Mutating a nanobody against a Pseudoxanthomonas PGDYG domain-containing protein

The target, a PGDYG domain-containing protein: MRATKKPVSVAVEFATEDGTLQTLEGPVRYRAGDALATGVKGERWPIPRETFLASYSPEPGLVAGAPGSYVKQPVEVDAVRMDSAFSVEIEGGMLTGSAGDWLVTAADGSQWIVRDDVFRESYVMQDPLDD

The starting nanobody: QVQLQESGGGLVQPGGSLRLSCAASGRTFVGYGMGWFRQAPGKGREFVASISGVGGRTDYTDSVKGRFTISRDNAKNTMYLQMNNLKPEDTATYYCARLESDTGGTGYGKILHWGQGTQVTVSS

Computed backbone of the complex, before any changes:
Amino acid sequence: MRATKKPVSVAVEFATEDGTLQTLEGPVRYRAGDALATGVKGERWPIPRETFLASYSPEPGLVAGAPGSYVKQPVEVDAVRMDSAFSVEIEGGMLTGSAGDWLVTAADGSQWIVRDDVFRESYVMQDPLDD
Amino acid sequence: QVQLQESGGGLVQPGGSLRLSCAASGRTFVGYGMGWFRQAPGKGREFVASISGVGGRTDYTDSVKGRFTISRDNAKNTMYLQMNNLKPEDTATYYCARLESDTGGTGYGKILHWGQGTQVTVSS
Repeated sequence: MRATKKPVSVAVEFATEDGTLQTLEGPVRYRAGDALATGVKGERWPIPRETFLASYSPEPGLVAGAPGSYVKQPVEVDAVRMDSAFSVEIEGGMLTGSAGDWLVTAADGSQWIVRDDVFRESYVMQDPLDD
Repeated sequence: QVQLQESGGGLVQPGGSLRLSCAASGRTFVGYGMGWFRQAPGKGREFVASISGVGGRTDYTDSVKGRFTISRDNAKNTMYLQMNNLKPEDTATYYCARLESDTGGTGYGKILHWGQGTQVTVSS
């Protein structure tokens, strides 16, 4: 079955100088050019410039590079809810899942496991476009 | 390029405690979910605990709830697993992992990188 990970919007401004940003888990240094993100619950964190450019897209109406709302690029996957305990071979070894977990496969063949409650919160199932 | 290094494993008696650390290299820690997995001999790696990249959300497998605590220190690029009241069934190689979670760390998702592993042995 096809699914897409739900996008999450972040408000972004871009650092003009090196600095320090306070996060819930301690202070974090950033460099000029980094994206300074604010999450929907007011969380703050820096994203290195290169990572931001590779992973985030402006929301409609925002010119790339301007301060505003951005979303992490969506990932389409095939997802199967497993009825029993299972294992899947991945880089680094075998990963074990429990009954009710979802086995997720990306277009490049990489696989991971998502617990049912997490999957329902974070992914949207897609019906095939038949028409 | 990305490296994760676990430390803090060892031999401990039942009921004892250990604190595992996972140090991340470079600028590849903040904003990413992190997790602990464990692998007993002859078994696959199983999920133990995760912490979100932002927002401080944590999750645990049922068998460790109330005994283990995951935390992170973004200033040190380090994630921790405090393991209390250890039991023989906790014996395993423990691996830290960088996850692709960017939305409050709701459990675990795509695993981007694995650490090298650190052995925890709980034996009387």

The site is broad and mixes charged and hydrophobic patches. CDR1 lies against target Val28, Asp34 and Pro48, while CDR2 reaches target Glu25, Trp45 and Arg115. CDR3 meets target Lys72, Trp112 and Val118, and framework Phe37 and Trp114 cover target Leu95.

Numbering is sequential along each chain, with no antibody scheme, and residues belong to the nanobody unless marked as the target's. Every structure here, and every gain, loss or tie, is a computational estimate rather than a measurement.

With R57K+T103G, the complex is predicted to be tighter than with the starting nanobody. Position 57 gives up its salt bridge to target Glu121, position 103 stops grazing target Lys5 and Val8, and Asp102 loses its bridge to target Lys72. These losses do not explain the gain. Both mutations carry forward as the baseline.

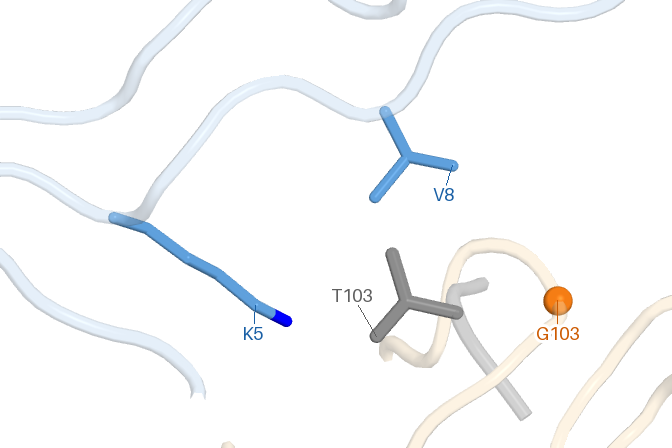
T103G beside target Lys5 and Val8, with the old side chain gray, the new orange and target residues blue. These views use one predicted model apiece and draw its polar contacts as dashes; only those that persist from model to model count as bonds in the text.

Carrying R27V+V30I+D59I+D102E, the nanobody is expected to be a far weaker binder than the baseline. In CDR1, Arg27 bridges to target Asp34 and Val30 rests on target Val28, but neither replacement holds a contact. Ile59 trades the salt bridge to target Arg115 for packing. Glu102 pairs with target Lys72, apparently too little compensation.

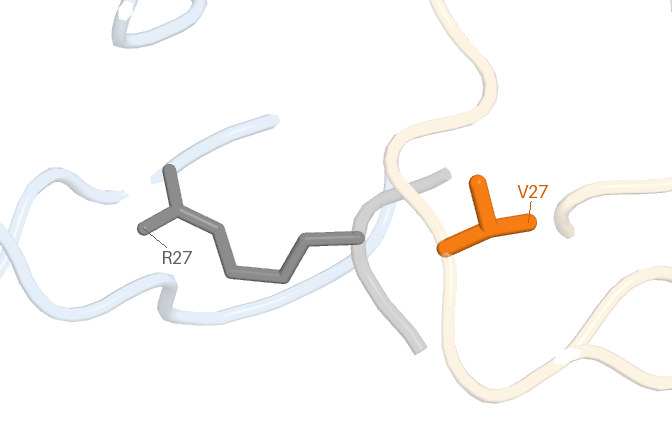
R27V, with the old binder laid onto the new pose and no target residue near enough to draw.

The V54W+G109M design is predicted to bind much more weakly than the baseline. Val54 in CDR2 sits against target Glu43 and Trp45, whereas tryptophan keeps only the latter contact, perhaps being too bulky to nestle between them. Met109 only skims the surface.

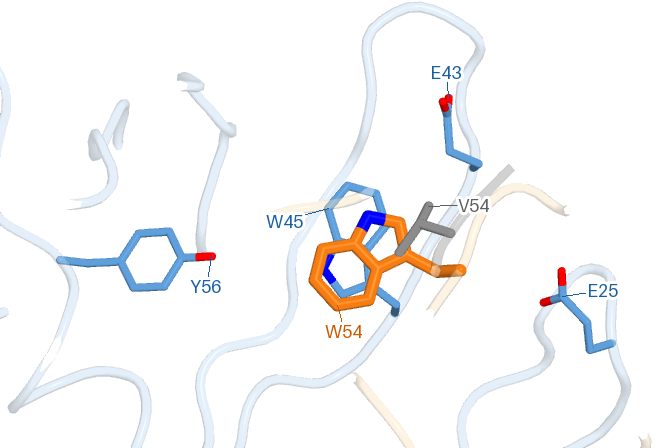
V54W among target Glu25, Glu43, Trp45 and Tyr56.

Relative to the baseline, V54L+G55A+G56K+D102N is predicted to weaken the interaction greatly. No reliable pose emerges. The baseline's Gly56 backbone hydrogen-bonds to target Glu25, so replacing both glycines may disfavor the turn that presents it.

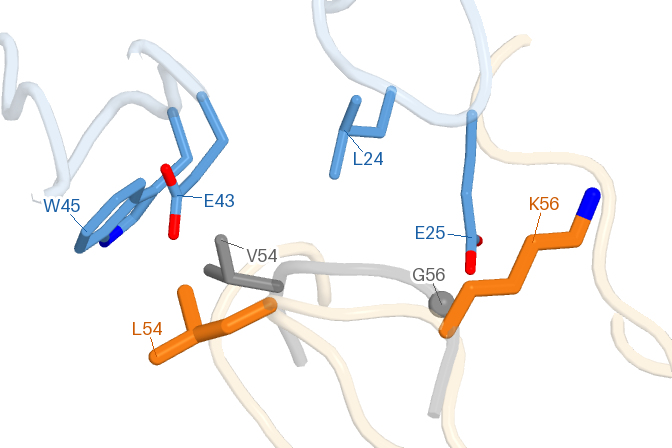
V54L and G56K with target Leu24, Glu25, Glu43 and Trp45.

The modelled binding of Y108L+K110A falls far below the baseline's. In CDR3, Leu108 loses the tyrosine's packing against target Ile113. Ala110 still meets target Trp112, but a methyl presumably covers less of the indole than a long lysine chain does.

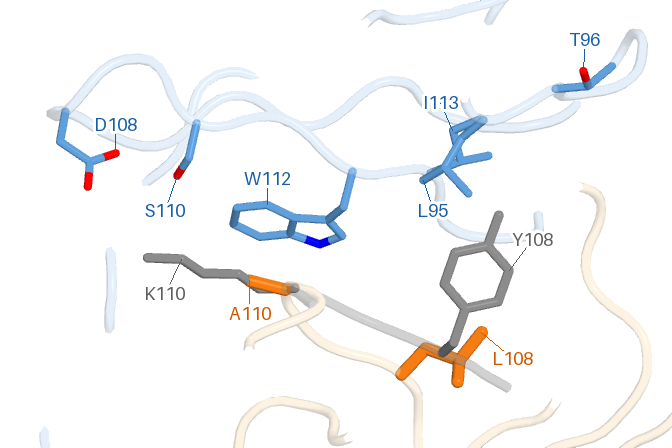
Y108L and K110A with target Leu95, Thr96, Asp108, Ser110, Trp112 and Ile113.

The complex bearing V30S+G107L is computed to be about as tight as the baseline. Serine preserves the contact with target Val28, and position 107 makes no lasting contact either way. Asp62 gains a bridge to target Arg115, possibly offset by Asp59 approaching the like charge of target Asp117. Neither mutation is kept.

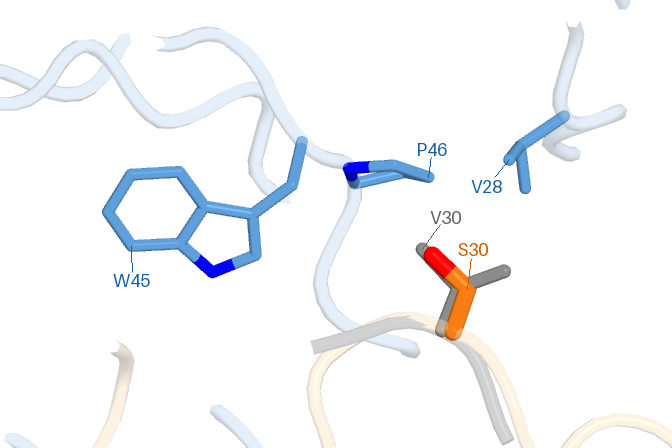
V30S near target Val28, Trp45 and Pro46.

With Y32L+G55N+E100D+I111V, the nanobody is predicted to be a weaker binder than the baseline. Asn55 settles against target Glu43 and Asp100 bridges to target Lys72, but Leu32 loses a faint contact and the shorter Val111 no longer reaches target Leu95. Uncovering that hydrophobic side chain may outweigh the gains.

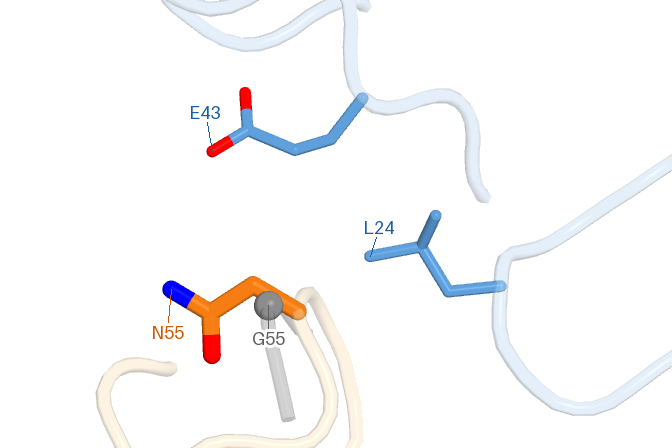
G55N beside target Leu24 and Glu43.

The R27I+G31T+V54P+K110Y design is expected to bind far more weakly than the baseline. It cannot be placed with confidence. Isoleucine cannot replace the Arg27 bridge to target Asp34, and proline may distort CDR2 where it meets target Trp45.

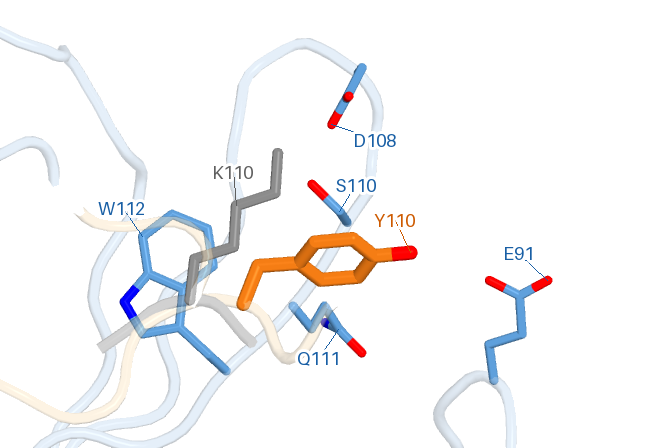
K110Y with target Glu91, Asp108, Ser110, Gln111 and Trp112.

Against the baseline, G55I+D59E makes the computed interaction much weaker. The pose is uncertain. Glutamate keeps the charge that pairs Asp59 with target Arg115, so its extra length, or a branched side chain in the glycine-rich CDR2 turn, could be responsible.

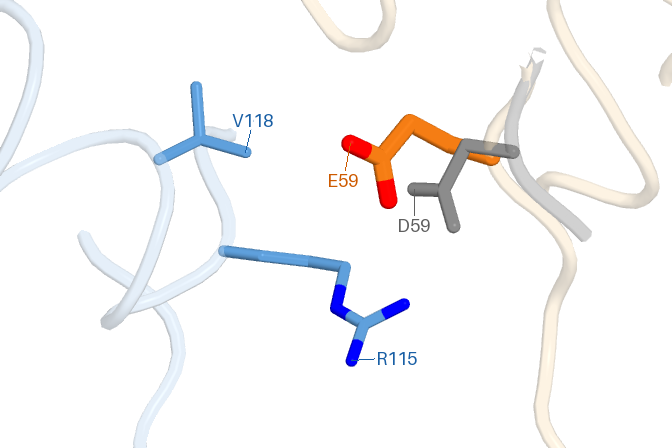
D59E beside target Arg115 and Val118.

In predicted binding, E100K+G107Y+G109F+K110W badly underperforms the baseline. There is no dependable geometry to inspect, but three new aromatics may crowd CDR3, and Lys100 puts a positive charge where glutamate lay near target Lys5 and Lys72.

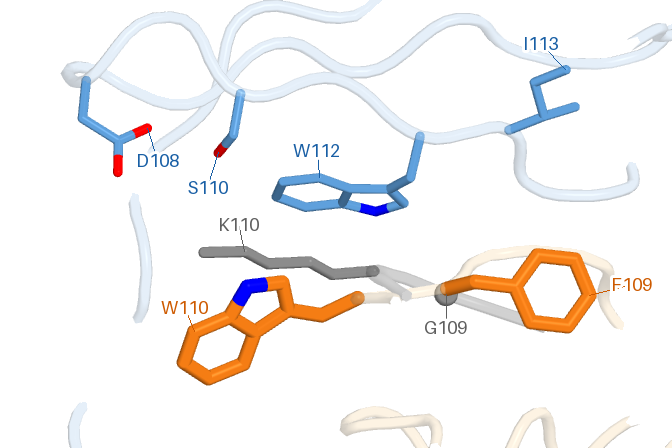
K110W and G109F laid onto the earlier pose, with target Asp108, Ser110, Trp112 and Ile113.

The complex formed with R27Y+Y32K+D59N+E100M is expected to be far looser than the baseline. Its arrangement is unresolved. Tyr27 and Asn59 lack the charges that pair with target Asp34 and Arg115, which plausibly unsettles both CDR1 and CDR2.

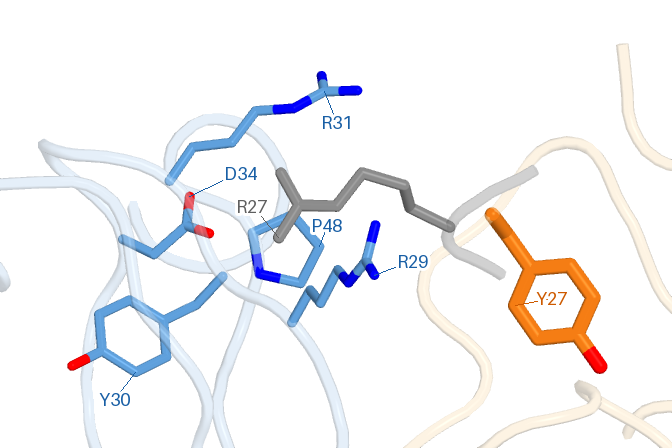
R27Y laid onto the earlier pose, with target Arg29, Tyr30, Arg31, Asp34 and Pro48.

Carrying V54N+D102G+G109L+K110R, the nanobody is predicted to be a much weaker binder than the baseline. Without a trustworthy pose, the cause is a guess. Polar Asn54 may suit target Trp45 less well than valine does, while Leu109 and Arg110 could crowd target Trp112.

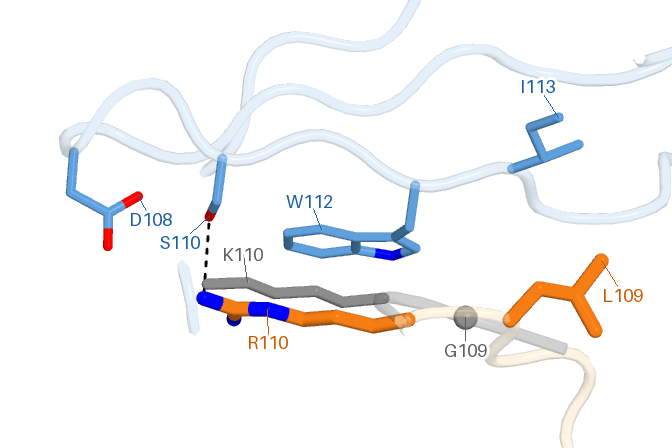
K110R and G109L with target Asp108, Ser110, Trp112 and Ile113.

The R27K+D59L design is expected to bind more weakly than the baseline. Lys27 stays positive yet holds neither the bridge to target Asp34 nor the packing against target Arg31 and Pro48, suggesting that arginine's reach and flat guanidinium matter. Leu59 lies against target Arg115 and Val118 but forfeits the salt bridge.

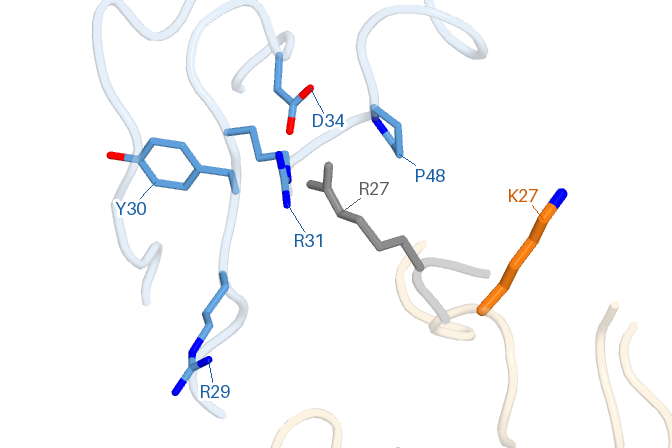
R27K with target Arg29, Tyr30, Arg31, Asp34 and Pro48.

Relative to the baseline, V30I+G33A+V54I+G103T makes the predicted interaction much weaker. Both isoleucines keep the valines' partners, Ala33 makes no lasting contact, and Thr103 meets target Val8. Framework Asn74, however, loses its hydrogen bond to target Thr23 and its packing against target Val28, so the added bulk may shift the nanobody.

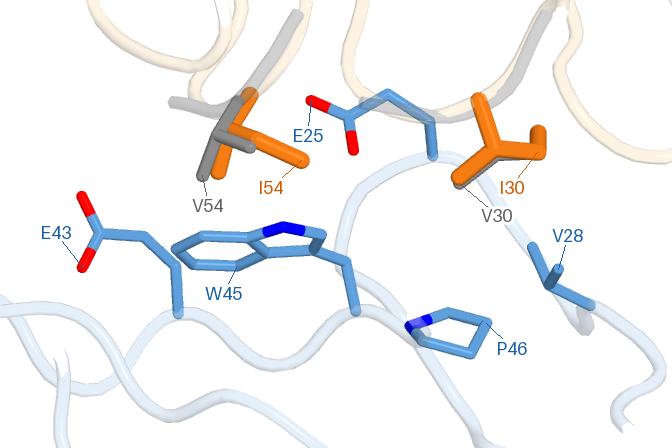
V30I and V54I with target Glu25, Val28, Glu43, Trp45 and Pro46.

The computed binding of D59N+E100Q+T106V+Y108E falls far short of the baseline's. No convincing placement is found. Asn59 cannot form the salt bridge to target Arg115, and Glu108 brings a charge where tyrosine rested on hydrophobic target Ile113, so either could contribute.

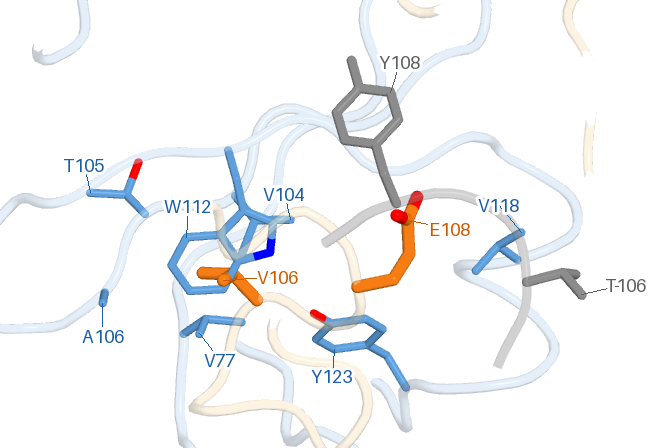
Y108E and T106V laid onto the earlier pose, with target Val77, Val104, Trp112, Val118 and Tyr123.

The complex bearing Y32D+G55V+D59F+Y108A is predicted to be looser than the baseline. Phe59 meets target Val118 instead of bridging to target Arg115, and Ala108 exchanges packing against target Ile113 for a backbone hydrogen bond to target Tyr123. Next to Val55, Gly56 loses its bond to target Glu25. New packing by Phe29 around target Pro48 seems not to repay these losses.

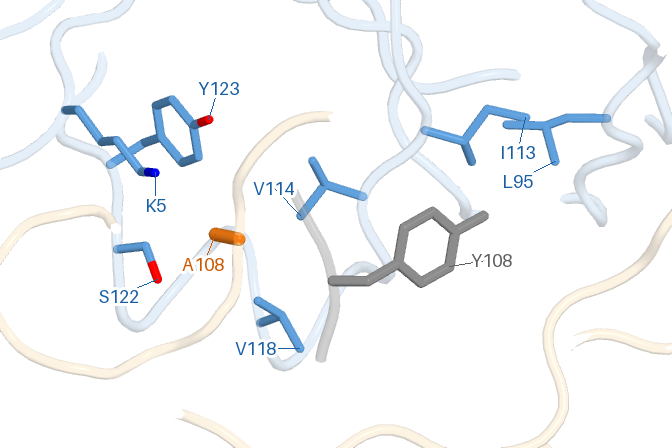
Y108A with target Lys5, Leu95, Ile113, Val114, Val118, Ser122 and Tyr123.

Carrying S52A+E100D+G104A+G107P, the nanobody is predicted to be a stronger binder than the baseline. Asp100 bridges to target Lys72, which glutamate only grazed, and Ala104 gains a contact with target Glu43. New hydrogen bonds join the Gly55 backbone to target Glu25 and Asp102 to target Tyr56. Ala52 and Pro107 make no lasting contact, though proline may stiffen CDR3. The same Asp100 bridge appeared in an earlier design that lost ground, so no single mutation earns the credit. All four join the baseline.

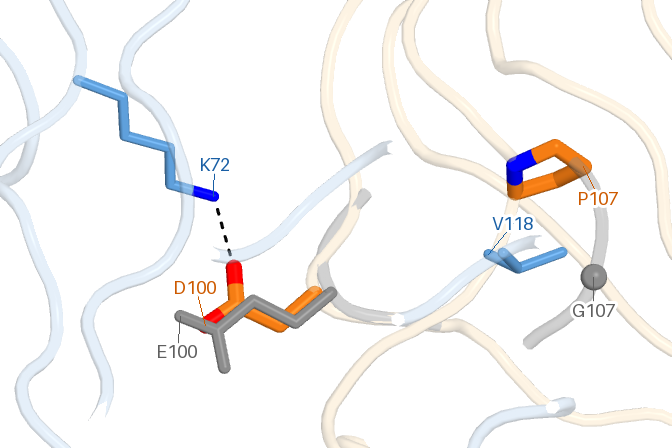
E100D and G107P with target Lys72 and Val118.

The G55E+K110Y design is expected to bind far more weakly than this new baseline. Glu55 pairs with target Lys41, but sits near the like charge of target Glu43 and loses the backbone bond to target Glu25. Tyr110 keeps the packing against target Ser110 and Trp112, yet lacks lysine's bridge to target Asp108 and hydrogen bond to target Ser110. Poorer charge matching at both positions is a plausible cause.

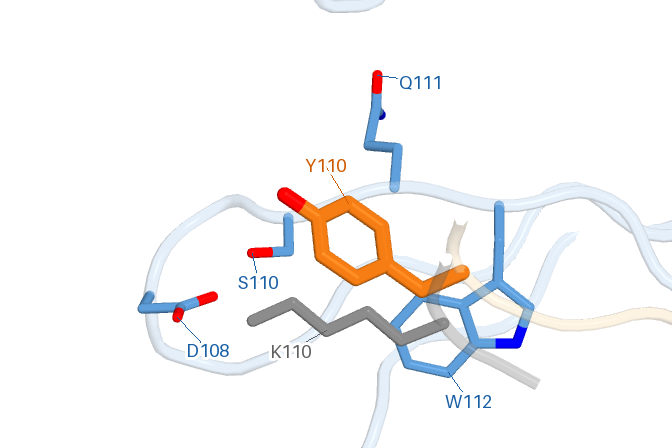
K110Y beside target Asp108, Ser110, Gln111 and Trp112.

The best design overall carries S52A+R57K+E100D+T103G+G104A+G107P: QVQLQESGGGLVQPGGSLRLSCAASGRTFVGYGMGWFRQAPGKGREFVASIAGVGGKTDYTDSVKGRFTISRDNAKNTMYLQMNNLKPEDTATYYCARLDSDGAGTPYGKILHWGQGTQVTVSS

It is predicted to bind far better than the starting nanobody, with moderate confidence in the modelled interface. In this complex, Lys57 forms the bridge to target Glu121 that arginine made at the start.

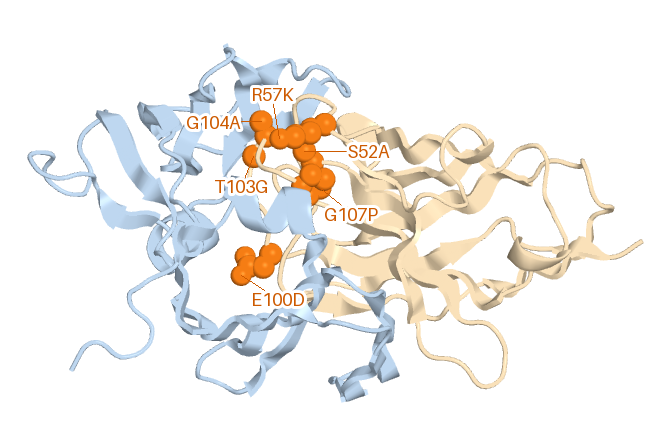
The final complex, with the target pale blue, the nanobody pale orange and the mutated side chains as orange spheres.

The predictions favor well-placed charges across this site: Arg27 for target Asp34, Asp59 for target Arg115, Asp100 for target Lys72, and Lys110 for target Asp108 beside target Trp112. They also favor closely fitted packing, with compact Val54 on target Trp45, aromatic Tyr108 on target Val114 and Val118, and Phe37, Ile111 and Trp114 around target Leu95. Gly55 and Gly56 offer their backbones to target Glu25, while framework Arg45 and Asn74 add further backbone hydrogen bonds.

They disfavor extra bulk at positions 54 to 56 and 109, and replacing Arg27, Asp59, Tyr108 or Lys110, even with similar chemistry. Since every design combined mutations, these preferences are inferred from recurring patterns rather than from isolated changes.